The binder, a nanobody, covered a surface of the copper chaperone from Massilia cavernae formed by one face of a helix, a neighboring strand and the short helical turn after it. All structures and binding effects described here were inferred by computation, and none was observed experimentally.

Target sequence: MSHNARIDAPIHMREIPMTYINLQLASSLHEAAVSRVVRALRAVPGVHAVDAQSEKSTVGINFDQDRTSQQELENVLADIGHRAKQNHSNGSCCGSCGG

Starting nanobody: QVQLQESGGGLVQPGGSLRLSCAASGDSIRILDAGWYRQAPGHQRELVAVKYIDGSAKYTESVKGRFTISRDNARKMVYLQMNSLKPEDTAVYYCNALIKRRLPDGDRYTDYWGQGTQVTVSS

Predicted structure:
């Protein structure tokens, strides 16, 4: 008779603040390195997805910004020897737009 | 698109065995690392077993000697043989895999998760 049934007792549909970043790494990504990078990032609480592109030496990360941060993820990468490059010109909000 | 689908969970008595299976599907894919994680109510998800691309495997201490991870590359399957099951093994078990997709723009490596399969060990 009580009917919050149509709202799955909001405990299941809580919005999670998901953030995506794509980091350019300073070092080459061969398959063994991809494995180490993905493994290290996946171990961080709050990381939901990791995607790497070996030819571009980039890693994309979806994470919960209430549980971790870009800086923490960059620190993890640095600790395993795959630091992110962050020295693009950081002037405008649009960046390089290089896609 | 890539999907991981677990099967083989169920209810079993202490001392029993189950074999979990994980099927990877998708066009032009290859499995690199593959593993199993589990999550019991009120606990964080934990690693159970993983097999890395270098051929090595790791198991959490509580399952060593009882669980064995294996795979069939031709069928794109990952397995977890679970023997001598104990009540503390009760959890939802998730398949996880690092999967290479061959794309025109280059290879892409993505970490995928299955939906989970319940394993319940009760006397």

Numbering is sequential along each chain rather than by an antibody scheme, and residues belong to the binder unless marked as the target's. In the starting model, CDR1 and CDR2 lay against the target helix, which carries E31, V34, S35, V38, R39 and R42. CDR3 reached both this helix and the target strand around V50 to Q53.

In trial 1, Y52E strengthened predicted binding. The CDR2 tyrosine had rested against target R39, and the glutamate kept that contact while adding a salt bridge, the likely source of the gain. Framework Y37 also came against target R42 as D111 lost its packing there. The change was carried forward.

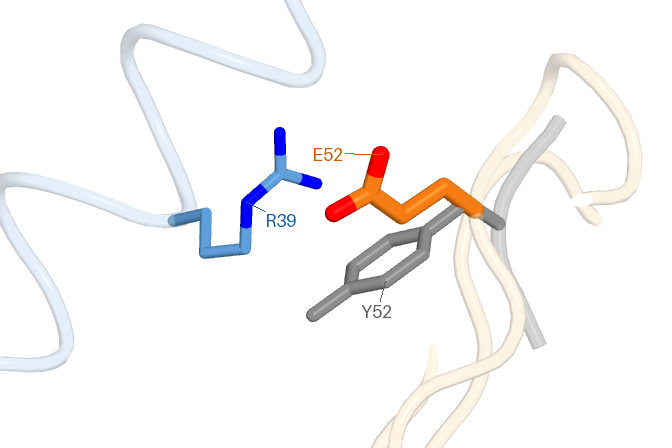
Y52E beside target R39, with the old side chain in gray, the new one in orange and target residues in blue. Here and below, any dashes link polar atoms that lie close in one sampled model; the discussion ignores those that don't recur across predictions.

Trial 2 combined E52D+D107N+R108Q+T110V and ranked far worse than the best design so far. Aspartate, a carbon shorter than glutamate, no longer held target R39. In CDR3, Q108 replaced a salt bridge to target D51 with a hydrogen bond, and V110 lacked the hydroxyl that had bonded to the same residue. N107 removed a negative charge near target E55, but any benefit was apparently outweighed.

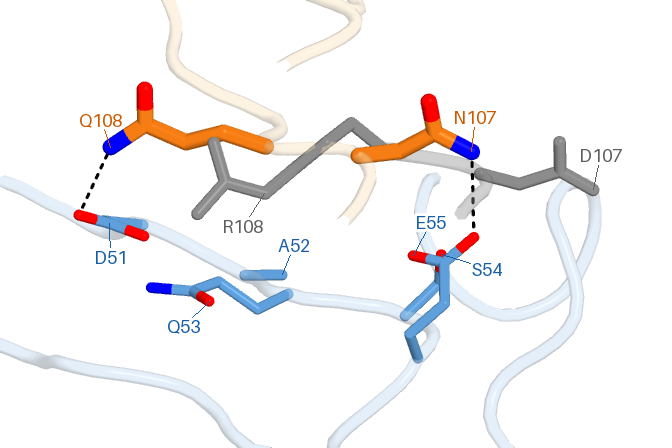
D107N and R108Q with target residues D51 to E55.

With I53E in trial 3, predicted affinity fell. This CDR2 isoleucine had by then settled against target E31, so the change placed one carboxylate beside another. The neighboring E52 also lost its salt bridge to target R39. Repulsion probably unsettled the loop.

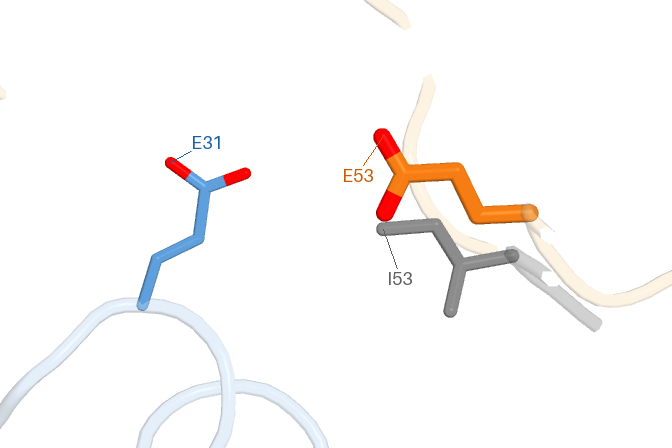
I53E near target E31, with the old binder laid onto the new pose.

Trial 4 introduced S28T+I29L+L103S+D107Y and was superior by the score. Positions 28, 29 and 103 made no lasting contact with the target before or after. D107 had formed a backbone hydrogen bond with target E55 but held a negative charge near it, whereas the neutral tyrosine only grazed target A52 to E55. Salt bridges appeared between R101 and target D51 and between D105 and target K56. Relief of repulsion was a plausible cause, though no change was tested alone. All four were kept, and this became the best design so far.

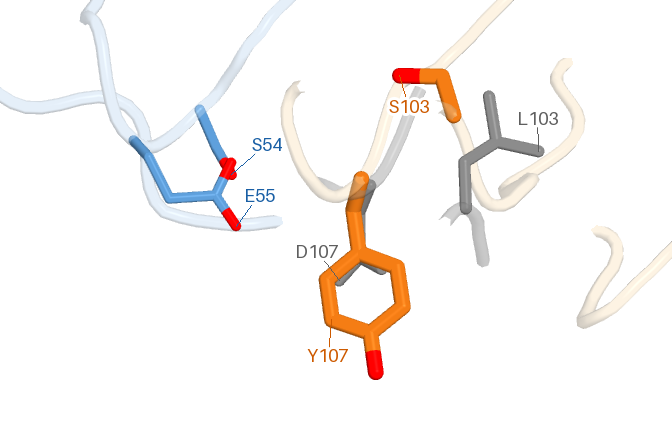
D107Y and L103S with target S54 and E55.

In trial 5, I53V left predicted binding essentially unchanged. The smaller valine gave up the contact with target E31 and only brushed target S35, suggesting that the isoleucine's packing contributed little. I53 was retained.

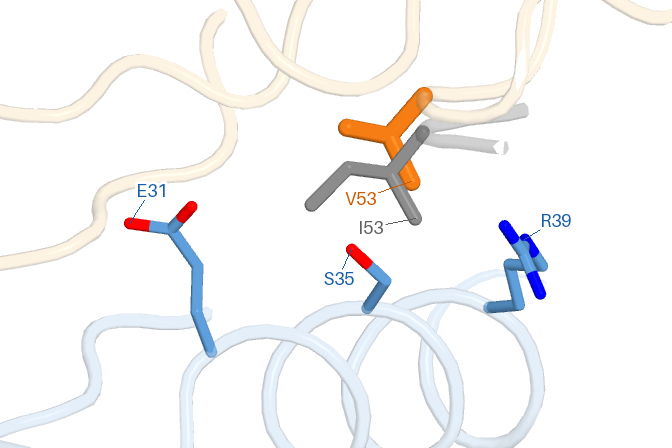
I53V with target E31, S35 and R39.

Y109R, in trial 6, was predicted to destabilize the complex greatly. The CDR3 tyrosine had hydrogen-bonded to target E31 and lain against target E31, V34 and A52. Arginine kept the backbone bond to target A52 and formed salt bridges with target E31 and E55. However, the pose shifted, R30 and L32 lost their hold on target E31, and E52 lost its packing with target R39. The ring's fit seemed to matter more than added charge pairing.

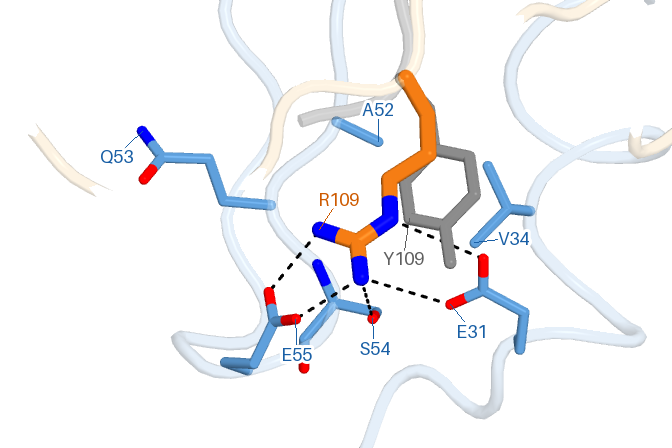
Y109R with target E31, V34 and A52 to E55.

Trial 7 made D33R+E52R+R101K+R108D, and the design ranked far worse. No reliable bound arrangement emerged, so the new contacts could not be read. In the best design so far, D33 of CDR1 and E52 both paired with target R39, while R101 and R108 paired with target D51. Every change except R101K reversed a charge, probably turning attraction into repulsion.

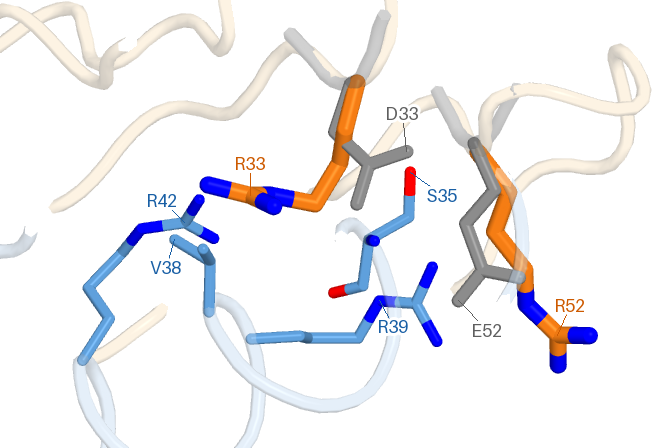
D33R and E52R with target S35, V38, R39 and R42, the variant laid onto the earlier design's pose.

For D111E in trial 8, predicted affinity dropped sharply. The glutamate preserved the salt bridge to target R42 and the backbone bond to target V50, but lay against target R42 instead of target V38. L98 lost contact with target V34, and framework W113 with target R42. The extra carbon may have disturbed the surrounding packing, although these modest differences did not fully explain so large a loss.

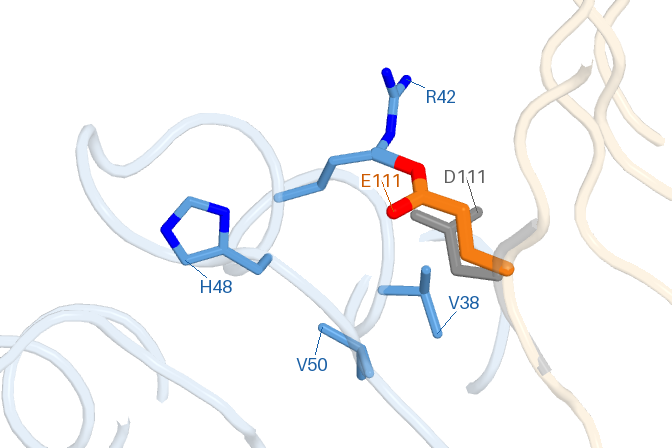
D111E with target V38, R42, H48 and V50.

Trial 9, D33N+N96D+R101N+R108G, gave much weaker predicted binding. In CDR3, D96 turned a hydrogen bond with target R42 into a salt bridge. Against this, N33 exchanged the salt bridge to target R39 for a hydrogen bond to target S35, and neither N101 nor G108 could pair with target D51. The lost charge pairs probably outweighed the new one.

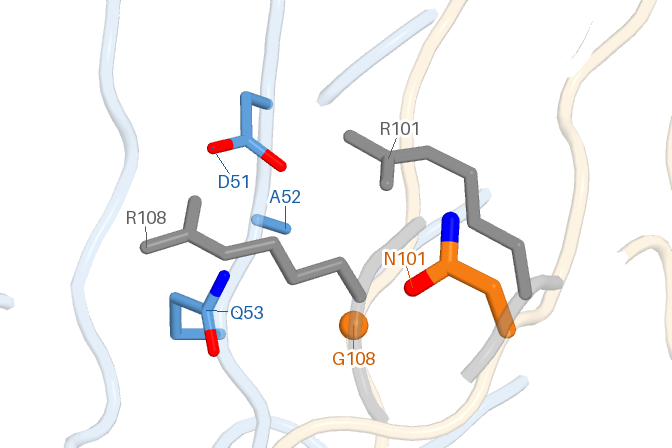
R108G and R101N with target D51, A52 and Q53.

In trial 10, I53L+L98I+D105Y+T110I was far inferior by the score. L53 left target E31, and the branched I98 in CDR3 touched target R42 in place of target V34. Y105 and I110 still met target K56 and D51, respectively, but without the former salt bridge and hydrogen bond. R101 also let go of target D51. Trading polar bonds for plain packing may have been costly, though no single change could be blamed.

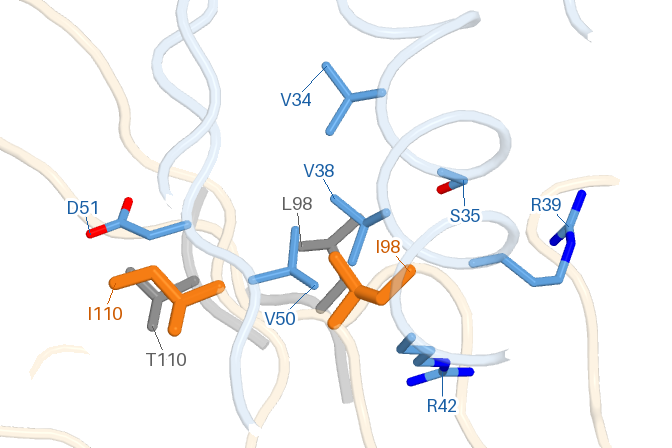
L98I and T110I with target V34, S35, V38, R39, R42, V50 and D51.

Trial 11 tested L98M, which weakened predicted binding. Leucine had covered target V34, S35 and V38, a largely nonpolar patch on the helix. The longer methionine left target V34 and reached target R39. Although N96 gained a hydrogen bond to that arginine, D33 and E52 lost their salt bridges to it, suggesting that methionine intruded on the charged site.

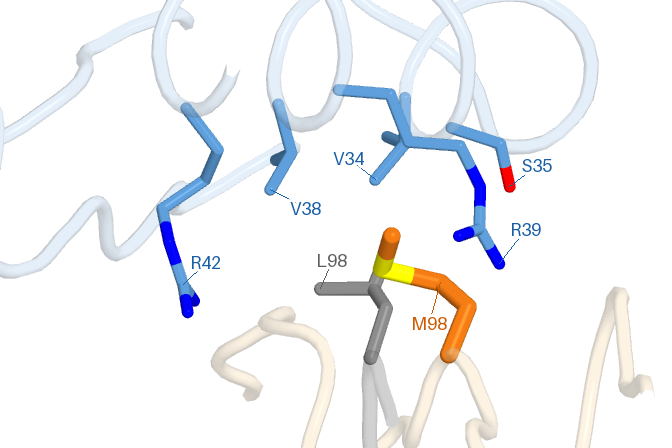
L98M with target V34, S35, V38, R39 and R42.

With L32I+N96P+K100E+Y107F in trial 12, predicted affinity fell steeply. I32 maintained contact with target E31, and F107 gained a backbone bond to target S54. P96, however, could not hydrogen-bond to target R42, and E100 put a negative charge where lysine had paired with target E31. Y109 lost its grip on that glutamate, and R101 on target D51. The charge reversal was a likely contributor, as was the proline.

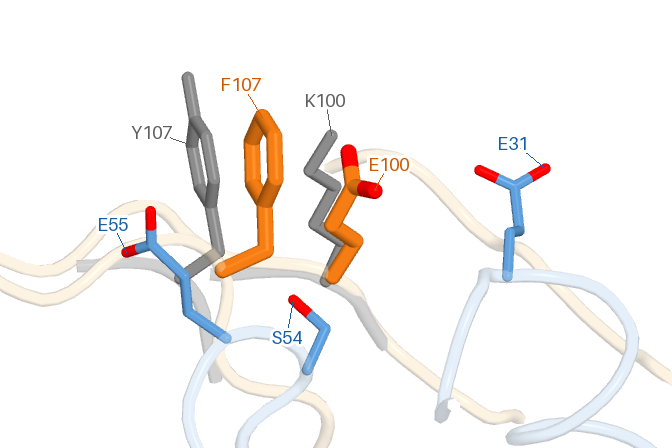
Y107F and K100E with target E31, S54 and E55.

The changes in trial 13 were L32A+I53F+L98S+Y107R, and the design ranked much worse. A32 was too short to keep the CDR1 contact with target E31, and S98 only skimmed the helix that leucine had covered. F53 lay against target E31 and A32, while R107 stayed as peripheral as the tyrosine. Removing the leucines' nonpolar bulk was the most plausible explanation.

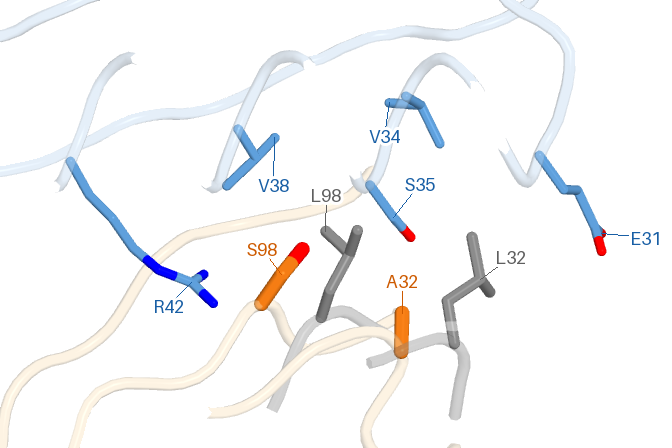
L98S and L32A with target E31, V34, S35, V38 and R42.

In trial 14, R30K+L32P+L98V+Y107W was predicted to destabilize the complex severely. In CDR1, both K30 and P32 lost touch with target E31, even though lysine preserved the charge. V98 retained only target V38, and the salt bridge from D111 to target R42 disappeared. New interactions, including backbone bonds from W107 to target S54 and E55, apparently did not offset the looser hold on the helix.

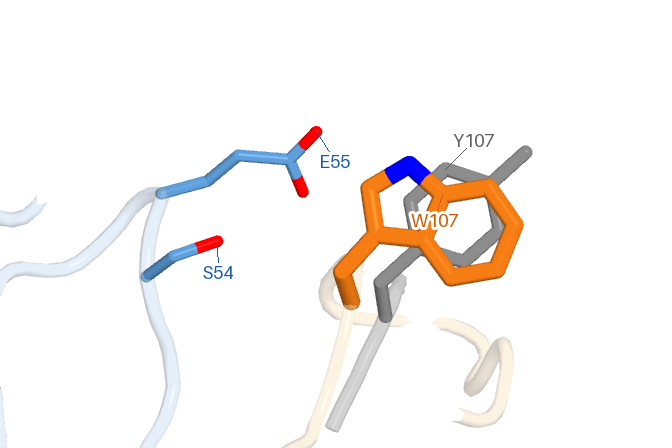
Y107W with target S54 and E55.

Trial 15 applied R30Y+D33Y+R108V+D111N, and predicted binding was weaker. The changes removed these positions' salt bridges to target E31, R39, D51 and R42, respectively, and the binder adopted a different pose. Y33 now lay against target V38 and R42, V108 met target E55, and N111 bonded to the backbone of target A52 instead of V50. The rearrangement may have cushioned the loss, but it obscured each change's effect.

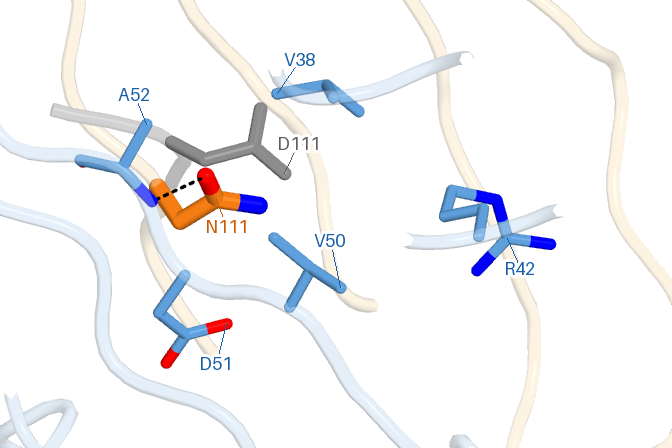
D111N with target V38, R42, V50, D51 and A52.

D33S, in trial 16, lowered predicted affinity substantially. Serine could not replace the salt bridge to target R39 and made only glancing contact with target S35, while W113 lost its contact with target R42. As the sole change, it pointed to the aspartate as an important anchor in this pose.

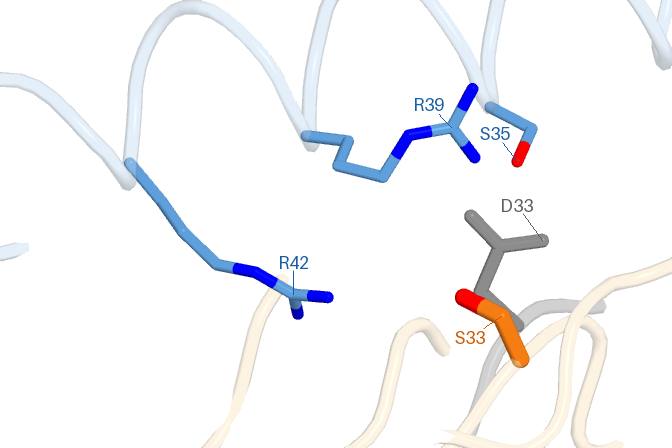
D33S with target S35, R39 and R42.

The best design overall came from trial 4 and carried S28T+I29L+Y52E+L103S+D107Y. It ranked far better than the starting nanobody, and its interface was predicted with confidence.

Final nanobody: QVQLQESGGGLVQPGGSLRLSCAASGDTLRILDAGWYRQAPGHQRELVAVKEIDGSAKYTESVKGRFTISRDNARKMVYLQMNSLKPEDTAVYYCNALIKRRSPDGYRYTDYWGQGTQVTVSS

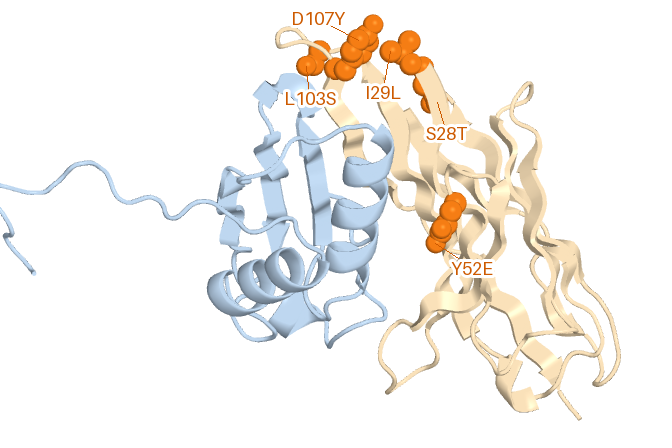
The whole final complex, with the target in pale blue, the binder in pale orange and side chains that differ from the start as orange spheres.

The predictions favored a binder that matched this target's charges around a closely fitted nonpolar center. Target R39 and R42 were best met by the acidic D33, E52 and D111, supported by Y37, N96 and W113. Target E31 paired with R30 and K100, target D51 with R101, R108 and the hydroxyl of T110, and target K56 with D105. At the center, the models preferred L98 over target V34, S35 and V38, and Y109 between helix and strand, with L32 against target E31 and the backbones of 109 and 111 bonded to the strand. Single changes gave the clearest support for D33, E52, L98, Y109 and D111, while the other preferences rested on contacts or combined changes.

The predictions disfavored acidic side chains near target E31 and possibly E55, although position 53 tolerated either isoleucine or valine. They also argued against reversing paired charges, lengthening D111, reshaping L98, or giving up the ring of Y109 for additional salt bridges.